Substitutions in a nanobody directed at a plant glutaredoxin domain

The target was a glutaredoxin domain-containing protein from Pentapetalae.

Target sequence: MDRVRELASKKAAVIFTKSSCYMCHSITQLFYELGASPAVHELDKDAYGREMEWALRSMGCNPSVPAVFIGGKFVGSSKDVISLHVDGSLKQMLMAAKAIWF

Starting nanobody (VHH), numbered sequentially along the chain: QVQLVESGGGLVQPGGSLRLSCAASGFLSNILFMNWVRQPPGKGLEWVSAIRIRTGRAYYADSVEGRFTIIRDNDKKMVYLQMTSLKTEDTAVYYCARVSYYLESDSYDSDGPEGQGTQVTVSS

Modelled complex:
């Protein structure tokens, strides 16, 4: 819980992932295409990865990865992010959080 | 629903080439990214490559960059993985996996691809 919140607050865009997760790679690339440089944290490479996964599920992230935070606020997993992208809200959220700009 | 069928695997010697195919049962227009993933013997899934369907922009894992090329053919509803300079480490079951604009189910929840995959064996 505390490690997730700490990491998510340090950058304007933060994505928790697993190395094996193809959806995580796709969501990360979508952020790069929008001009963001998200901080990416791979749970399978973190000593506290299992605890972090439990914390993400407790926050309602289903599936547990990708888990996306913008401006320190939990956005959701892949379904939520793609829905926001389709209606244009994702780009606006990234701009408002200064994850893309100027 | 879109169904994905992998084919083109086989036995090759190191340094050889193969082209894998991913056939989609529906139009690719609802697909944001198509991915190739692989599962080496006794190991977990490993991401290999992705293609942005609308633009054709391709992405690769470091381990395959320069040796593999992902290709789309929207008219034929096909995505290919052209593999060259194959190594024994490339031995795996290869799967294609879609990321769609409109997610209707929890199929992505399992972190697993939908198809049966195609076996690639690189052995001298």
């Amino acid at each position: 819980m505390d490690r997730v919140r700490e990491l998510a607050s340090k950058k304007a865009a933060v994505i928790f992932t697993k190395s094996s997760c193809y959806m995580c790679h796709s969501i990360t690339q979508l952020f790069y295409e929008l001009g963001a440089s998200p901080a990416v944290h791979e749970l399978d490479k973190d000593a506290y990865g299992r605890e972090m996964e439990w914390a993400l599920r407790s926050m309602g992230c289903n599936p547990s990865v990708p888990a996306v935070f913008i401006g320190g606020k939990f956005v959701g997993s892949s379904k939520d992010v793609i829905s926001l992208h389709v209606d244009g809200s994702l780009k606006q959220m990234l701009m408002a959080a200064k994850a893309i700009w100027f | 629903q879109v169904q994905l069928v992998e084919s083109g695997g086989g036995l090759v010697q190191p340094g050889g080439s193969l082209r894998l195919s991913c056939a989609a049962s529906g139009f690719l227009s609802n697909i944001l990214f198509m991915n190739w993933v692989r599962q080496p013997p006794g190991k977990g899934l490993e991401w290999v490559s992705a293609i942005r369907i609308r633009t054709g922009r391709a992405y690769y894992a470091d381990s395959v960059e320069g040796r593999f090329t992902i290709i789309r053919d929207n008219d034929k509803k096909m995505v290919y993985l052209q593999m060259t300079s194959l190594k024994t480490e490339d031995t795996a079951v290869y799967y294609c996996a879609r990321v769609s604009y409109y997610l209707e189910s929890d199929s992505y929840d399992s972190d697993g691809p939908e198809g049966q995959g195609t076996q690639v064996t690189v052995s001298s």

All structures and binding effects described here were predicted by computation, and none was measured.

In the first round, the sequence containing R57D was predicted to bind the target far more loosely than the starting design. Binder Arg57 had made no stable contact, yet with aspartate there the complex could not be modelled reliably. The substitution reversed a charge near target Glu33, so repulsion between the two acids is a plausible cause. The starting sequence remained the working design.

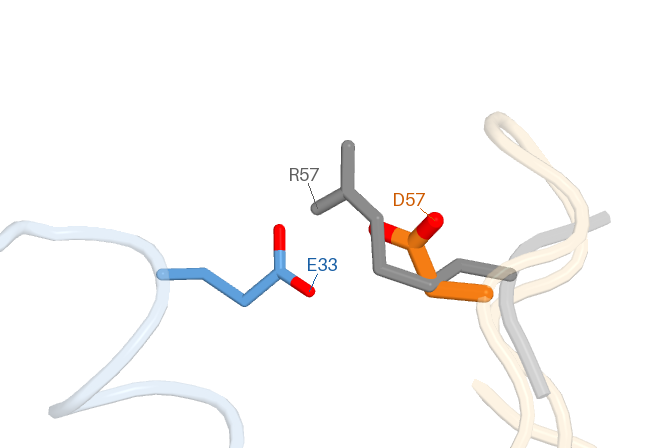
The R57D substitution beside target Glu33, with the old side chain in gray, the new one in orange and the target residue in blue. Only one of the repeated predictions is pictured each time, with dashes for its possible hydrogen bonds; the description keeps to bonds found in a majority of the models.

After D109Y, in round two, predicted binding was worse than that of the working design. Binder Asp109 had rested against target Pro63, whereas the tyrosine lay against target Met23 and Lys79. Binder Tyr101 gained a contact with target Val86, but binder Tyr108 lost its contact with Met23. The new ring may have competed with its neighbour for the same surface, and it was not kept.

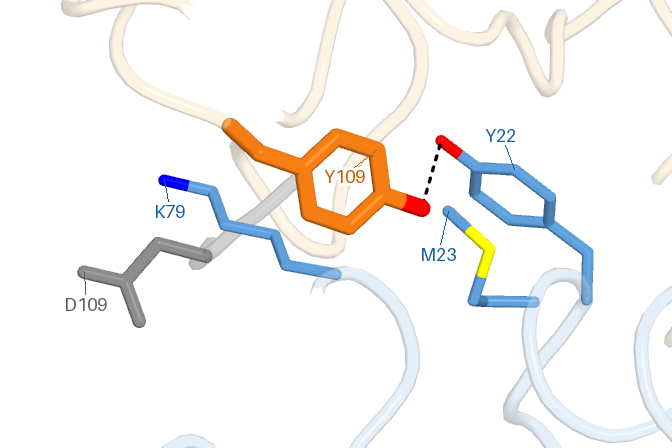
D109Y with target Tyr22, Met23 and Lys79, the earlier binder superimposed on the new pose.

For Y108D, in round three, computed binding was higher. Binder Tyr108 had leaned on target Tyr22 and Met23, while the aspartate had no lasting partner. Elsewhere, binder Tyr59 settled against target Glu33 and binder Tyr101 against target Val86. Removing the bulky ring may have let the rest of the nanobody sit more favorably. The variant became the working design.

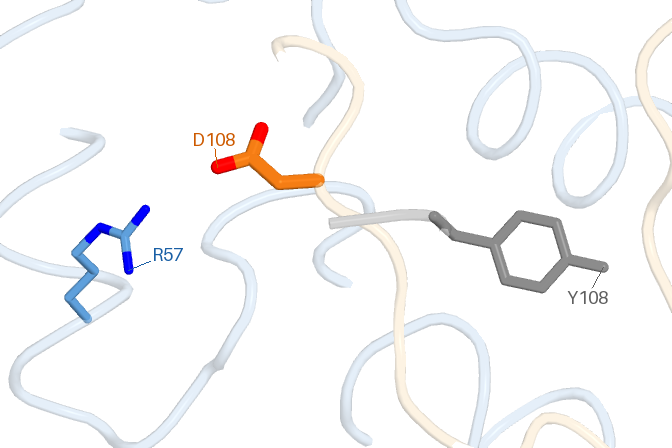
Y108D with the target's Arg57, the earlier binder superimposed on the new pose.

The sequence containing S107D, in round four, was predicted to bind with about unchanged tightness. Binder Ser107 had only grazed target Pro63, and the aspartate made no persistent contact, so there was apparently little to lose or gain. Serine was retained.

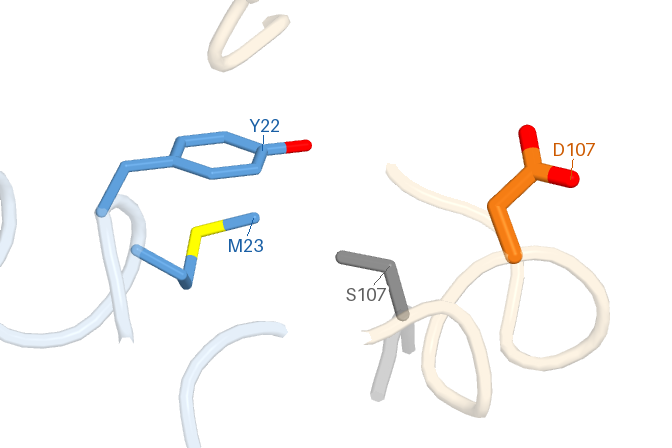
S107D shown with target Tyr22 and Met23.

Modelled binding after G112E, in round five, was better than that of the working design. Binder Gly112 had no regular contact with the target, and the glutamate merely brushed target Tyr22. So light a touch does not explain the gain, although an effect on charge or loop shape is possible. G112E was carried forward alongside Y108D.

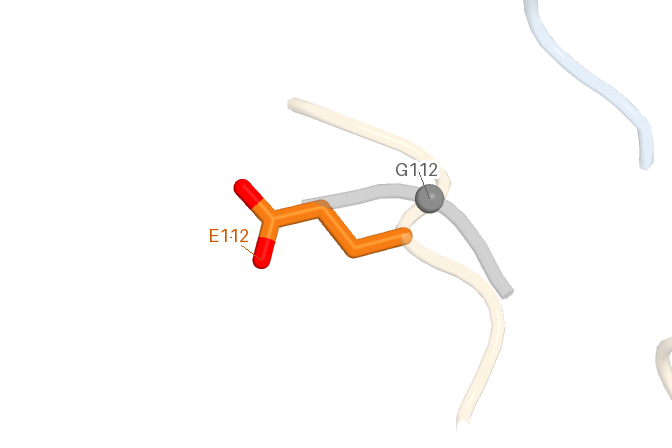
The G112E site, with no target residue near enough to be drawn.

For D108Y, in round six, predicted binding was lower. Where binder Asp108 had stood free of the target, the restored tyrosine just reached target Pro63, and binder Leu103 lost a contact that it made with target Ser78 in the working design. The result agreed with round three in favoring aspartate, which stayed.

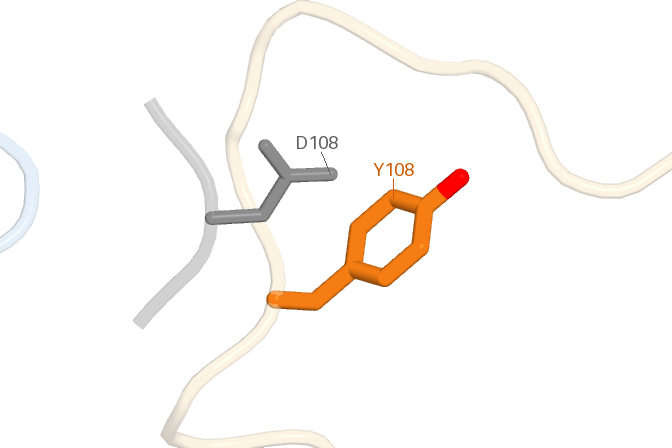
The D108Y site, with no target residue within drawing distance.

In round seven, the sequence containing V99L was predicted to bind far more loosely. Binder Val99, at the base of the third binding loop, had fitted against the helical target residues Tyr22, Met23 and Ser26. Leucine kept Met23 but exchanged the others for target Ile27 and Ile82. Binder Phe33 also parted from target Leu30, and binder Leu103 from target Ser78 and Ile82. The longer side chain, though still hydrophobic, seems to have disturbed the surrounding fit, and it was rejected.

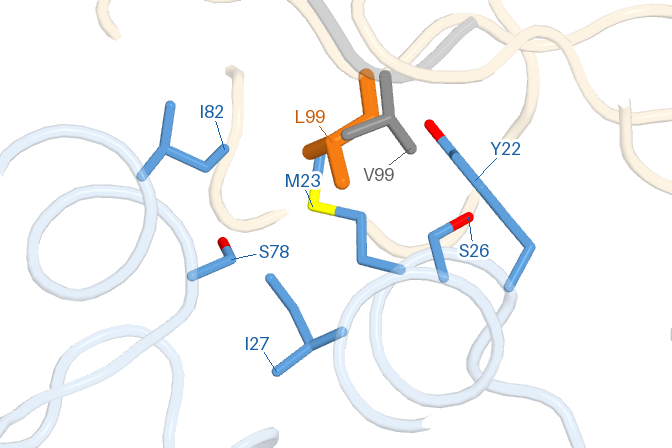
V99L among target Tyr22, Met23, Ser26, Ile27, Ser78 and Ile82.

Round eight combined N35F, Y101M and D111L, after which computed binding was far worse than that of the working design. Binder Asn35 had lain against target Tyr22 and formed a hydrogen bond to target Ser26, while binder Tyr101 and Asp111 had touched target Val86 and Cys21, respectively. No dependable arrangement of the new complex emerged. Phenylalanine would forfeit the hydrogen bond and might crowd Tyr22, but the loss could not be assigned to any one substitution. All three were discarded.

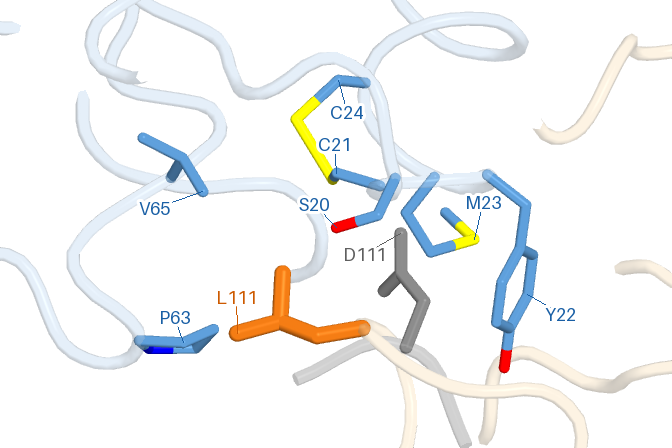
D111L with target Ser20, Cys21, Tyr22, Met23, Cys24, Pro63 and Val65.

For V99A, in round nine, predicted binding was much lower. Alanine retained the contact with target Met23 but no longer reached Tyr22 or Ser26, and binder Leu103 again came away from target Ser78 and Ile82. With both a larger and a smaller side chain faring poorly, the site appeared to select for the size and branched shape of valine, which was kept.

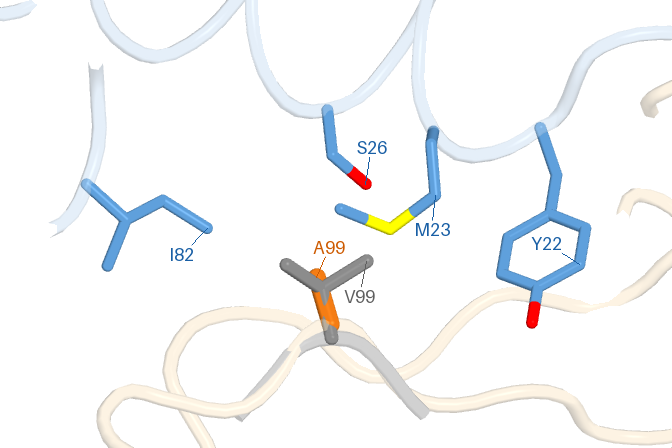
V99A with target Tyr22, Met23, Ser26 and Ile82.

The sequence containing R54E, D108Y and E112G, in round ten, was predicted to bind about as tightly as the working design. Neither arginine nor glutamate at binder position 54 engaged the target consistently. Tyr108, unlike the aspartate, skimmed target Pro63, Gly112 touched target Tyr22 as lightly as the glutamate had, and binder Leu103 lost target Ser78. Because two favorable substitutions had been undone without a net cost, R54E may have compensated, though the contacts did not show how. The working design was unchanged.

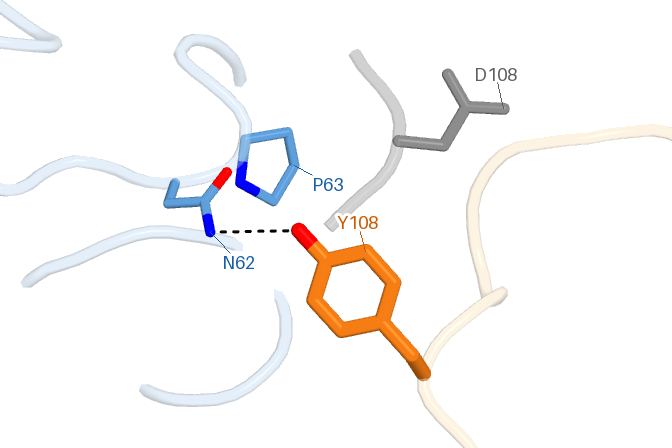
D108Y with target Asn62 and Pro63, the earlier binder superimposed on the new pose.

After D111M, in round eleven, modelled binding was on par with that of the working design. Methionine lay against target Cys21 just as binder Asp111 had, which suggested that this contact did not depend on a negative charge. The substitution was not adopted.

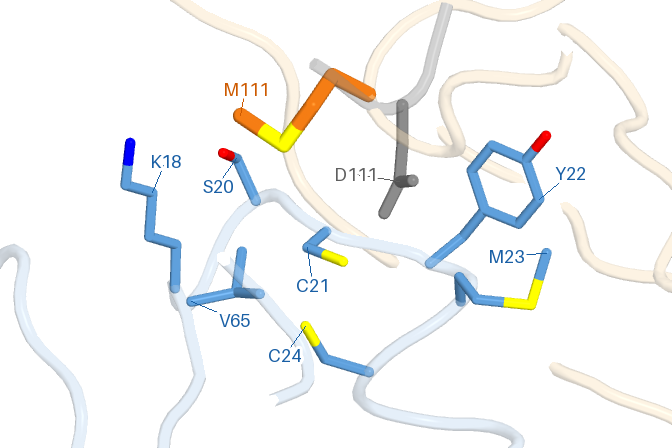
D111M with target Lys18, Ser20, Cys21, Tyr22, Met23, Cys24 and Val65.

For Y59K, D106L and D111W together, in round twelve, computed binding was far lower. Binder Tyr59 had pressed against target Gln29 and made a hydrogen bond to target Glu33. Binder Asp106 had made glancing contact with target Asn62, and binder Asp111 had met target Cys21. The variant could not be placed on the target with confidence. Losing the ring and hydroxyl of Tyr59 may have mattered, as may the bulk of tryptophan, but the three effects were inseparable and the set was dropped.

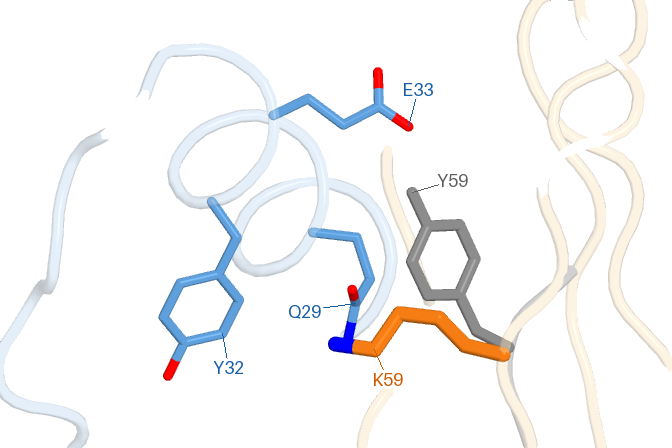
Y59K with target Gln29, Tyr32 and Glu33, the variant superimposed on the earlier design's pose.

In round thirteen, the sequence containing Y102N was predicted to bind more loosely. Binder Tyr102 had rested on target Val86, whereas the smaller, polar asparagine found no stable partner. Binder Leu103 also shifted from target Ser78 to Ser83. An aromatic ring probably suited the nonpolar valine better, and the tyrosine was retained.

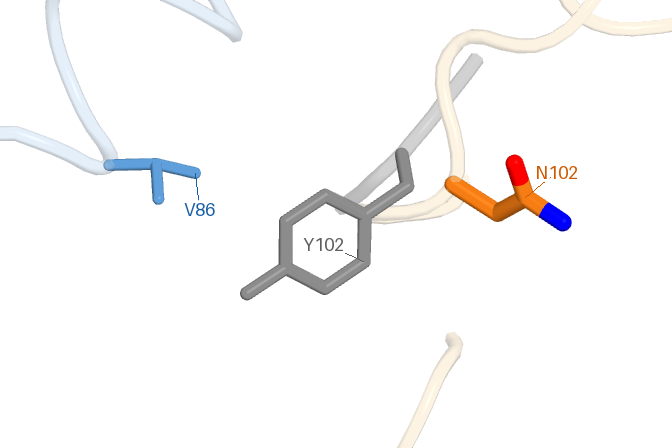
Y102N shown with target Val86.

Predicted binding after D108F, in round fourteen, was worse than that of the working design. Neither residue held a contact with the target, but with phenylalanine binder Leu103 separated from target Lys79. Both aromatic residues had thus done worse than aspartate in single substitutions, perhaps through an indirect effect on the loop or through loss of the charge. Binder Asp108 remained.

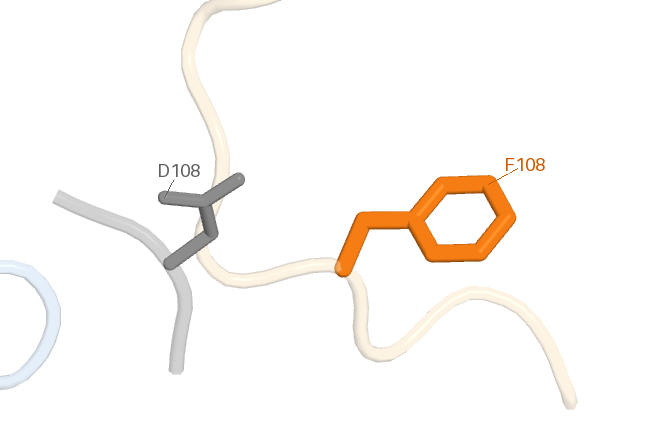
D108F, with the earlier binder superimposed on the new pose and no target residue close enough to be drawn.

For Y101V, in round fifteen, computed binding was essentially steady. Valine preserved the contact that binder Tyr101 had made with target Val86, so a smaller hydrophobic group appeared sufficient. At target Glu33, a salt bridge from binder Arg54 formed while the hydrogen bond from binder Tyr59 disappeared, changes that may have offset each other. The variant was not taken forward.

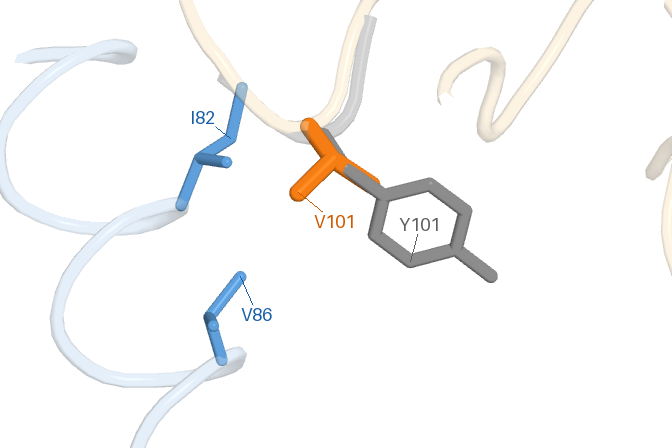
Y101V with target Ile82 and Val86.

In round sixteen, the sequence containing R52N, S107D and D109G was predicted to bind more tightly. Binder Arg52 had formed a salt bridge with target Glu33, and the asparagine stayed against that residue through a hydrogen bond instead. Binder Arg57 now also met Glu33, possibly because the shorter side chain left it room. Binder position 107 had no stable contact before or after, and Gly109 gave up the aspartate's faint contact with target Pro63. This round alone could not apportion the gain, and all three substitutions entered the working design.

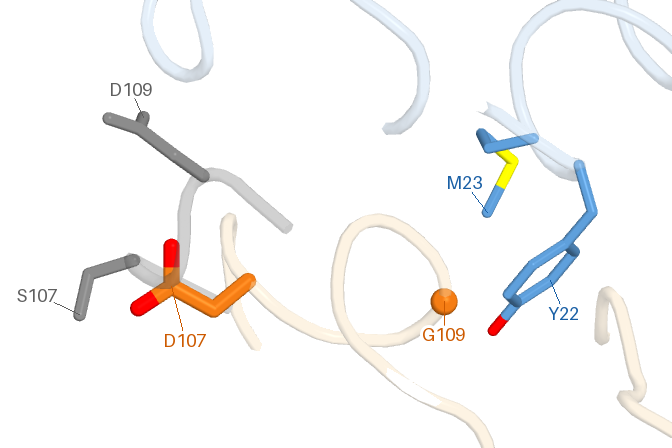
D109G and S107D with target Tyr22 and Met23, the earlier binder superimposed on the new pose.

After G109D, in round seventeen, predicted binding was on par with that of the working design. The restored aspartate lay against target Pro63, which the glycine had not, and binder Tyr102 gained contact with target Val86, without evident benefit. Gly109 was kept but appeared dispensable. Since S107D had also been neutral in an earlier background, R52N was the likeliest source of the preceding gain, although it was never tested alone.

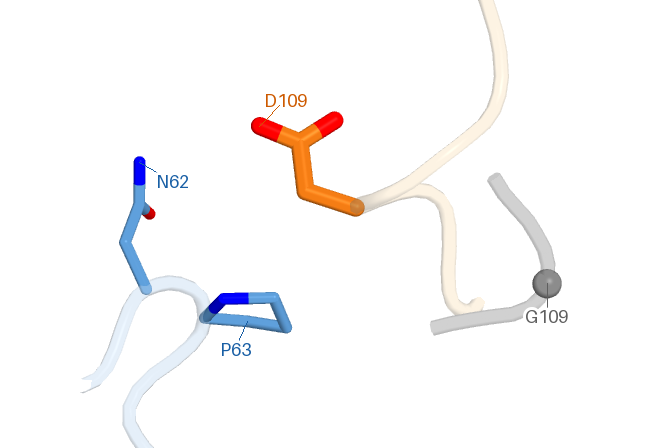
G109D with target Asn62 and Pro63, the earlier binder superimposed on the new pose.

The best design overall was that of round sixteen, carrying R52N, S107D, Y108D, D109G and G112E. It was predicted to bind far better than the starting nanobody, and its interface was modelled with confidence.

Final sequence: QVQLVESGGGLVQPGGSLRLSCAASGFLSNILFMNWVRQPPGKGLEWVSAINIRTGRAYYADSVEGRFTIIRDNDKKMVYLQMTSLKTEDTAVYYCARVSYYLESDDDGSDEPEGQGTQVTVSS

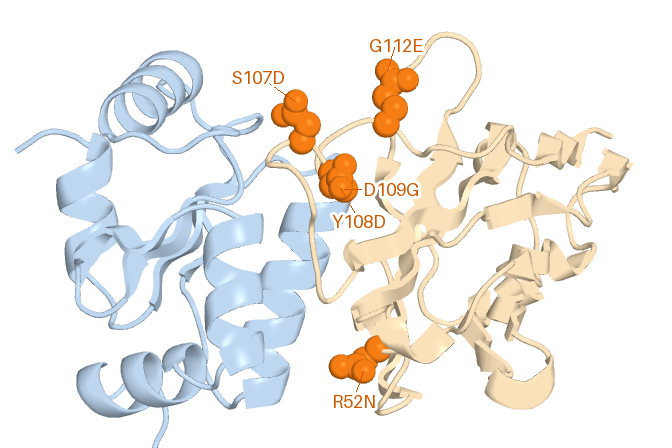
The whole final complex, with the target in pale blue, the binder in pale orange and the side chains that differ from the start as orange spheres.

Taken together, the predictions favored a binder closely fitted to the target's helical surface from Tyr22 to Glu33. Binder Asn35, Val37, Trp47, Ala97 and Val99 gathered around target Tyr22 in a largely hydrophobic cluster, with Asn35 adding a hydrogen bond to target Ser26. The ring of binder Phe33 covered target Ser26, Gln29 and Leu30. Target Glu33 was met by hydrogen-bonding side chains at binder positions 52 and 59 and by arginine at 57. A second patch called for nonpolar surface, with binder Leu103 against target Lys79 and Ile82, and either tyrosine or valine at binder position 101 against target Val86. Tyrosine was preferred to asparagine at 102, although its contact was not present in every model.

At the margins of the interface, the predictions favored aspartate at binder position 108 and glutamate at 112 despite little direct contact, and tolerated serine or aspartate at 107, glycine or aspartate at 109, and aspartate or methionine at 111. They argued against an aspartate at 57, against enlarging or shrinking Val99, and against aromatic rings at 108 or 109. They also counselled caution in replacing binder Asn35 or Tyr59, though that evidence came only from combined substitutions.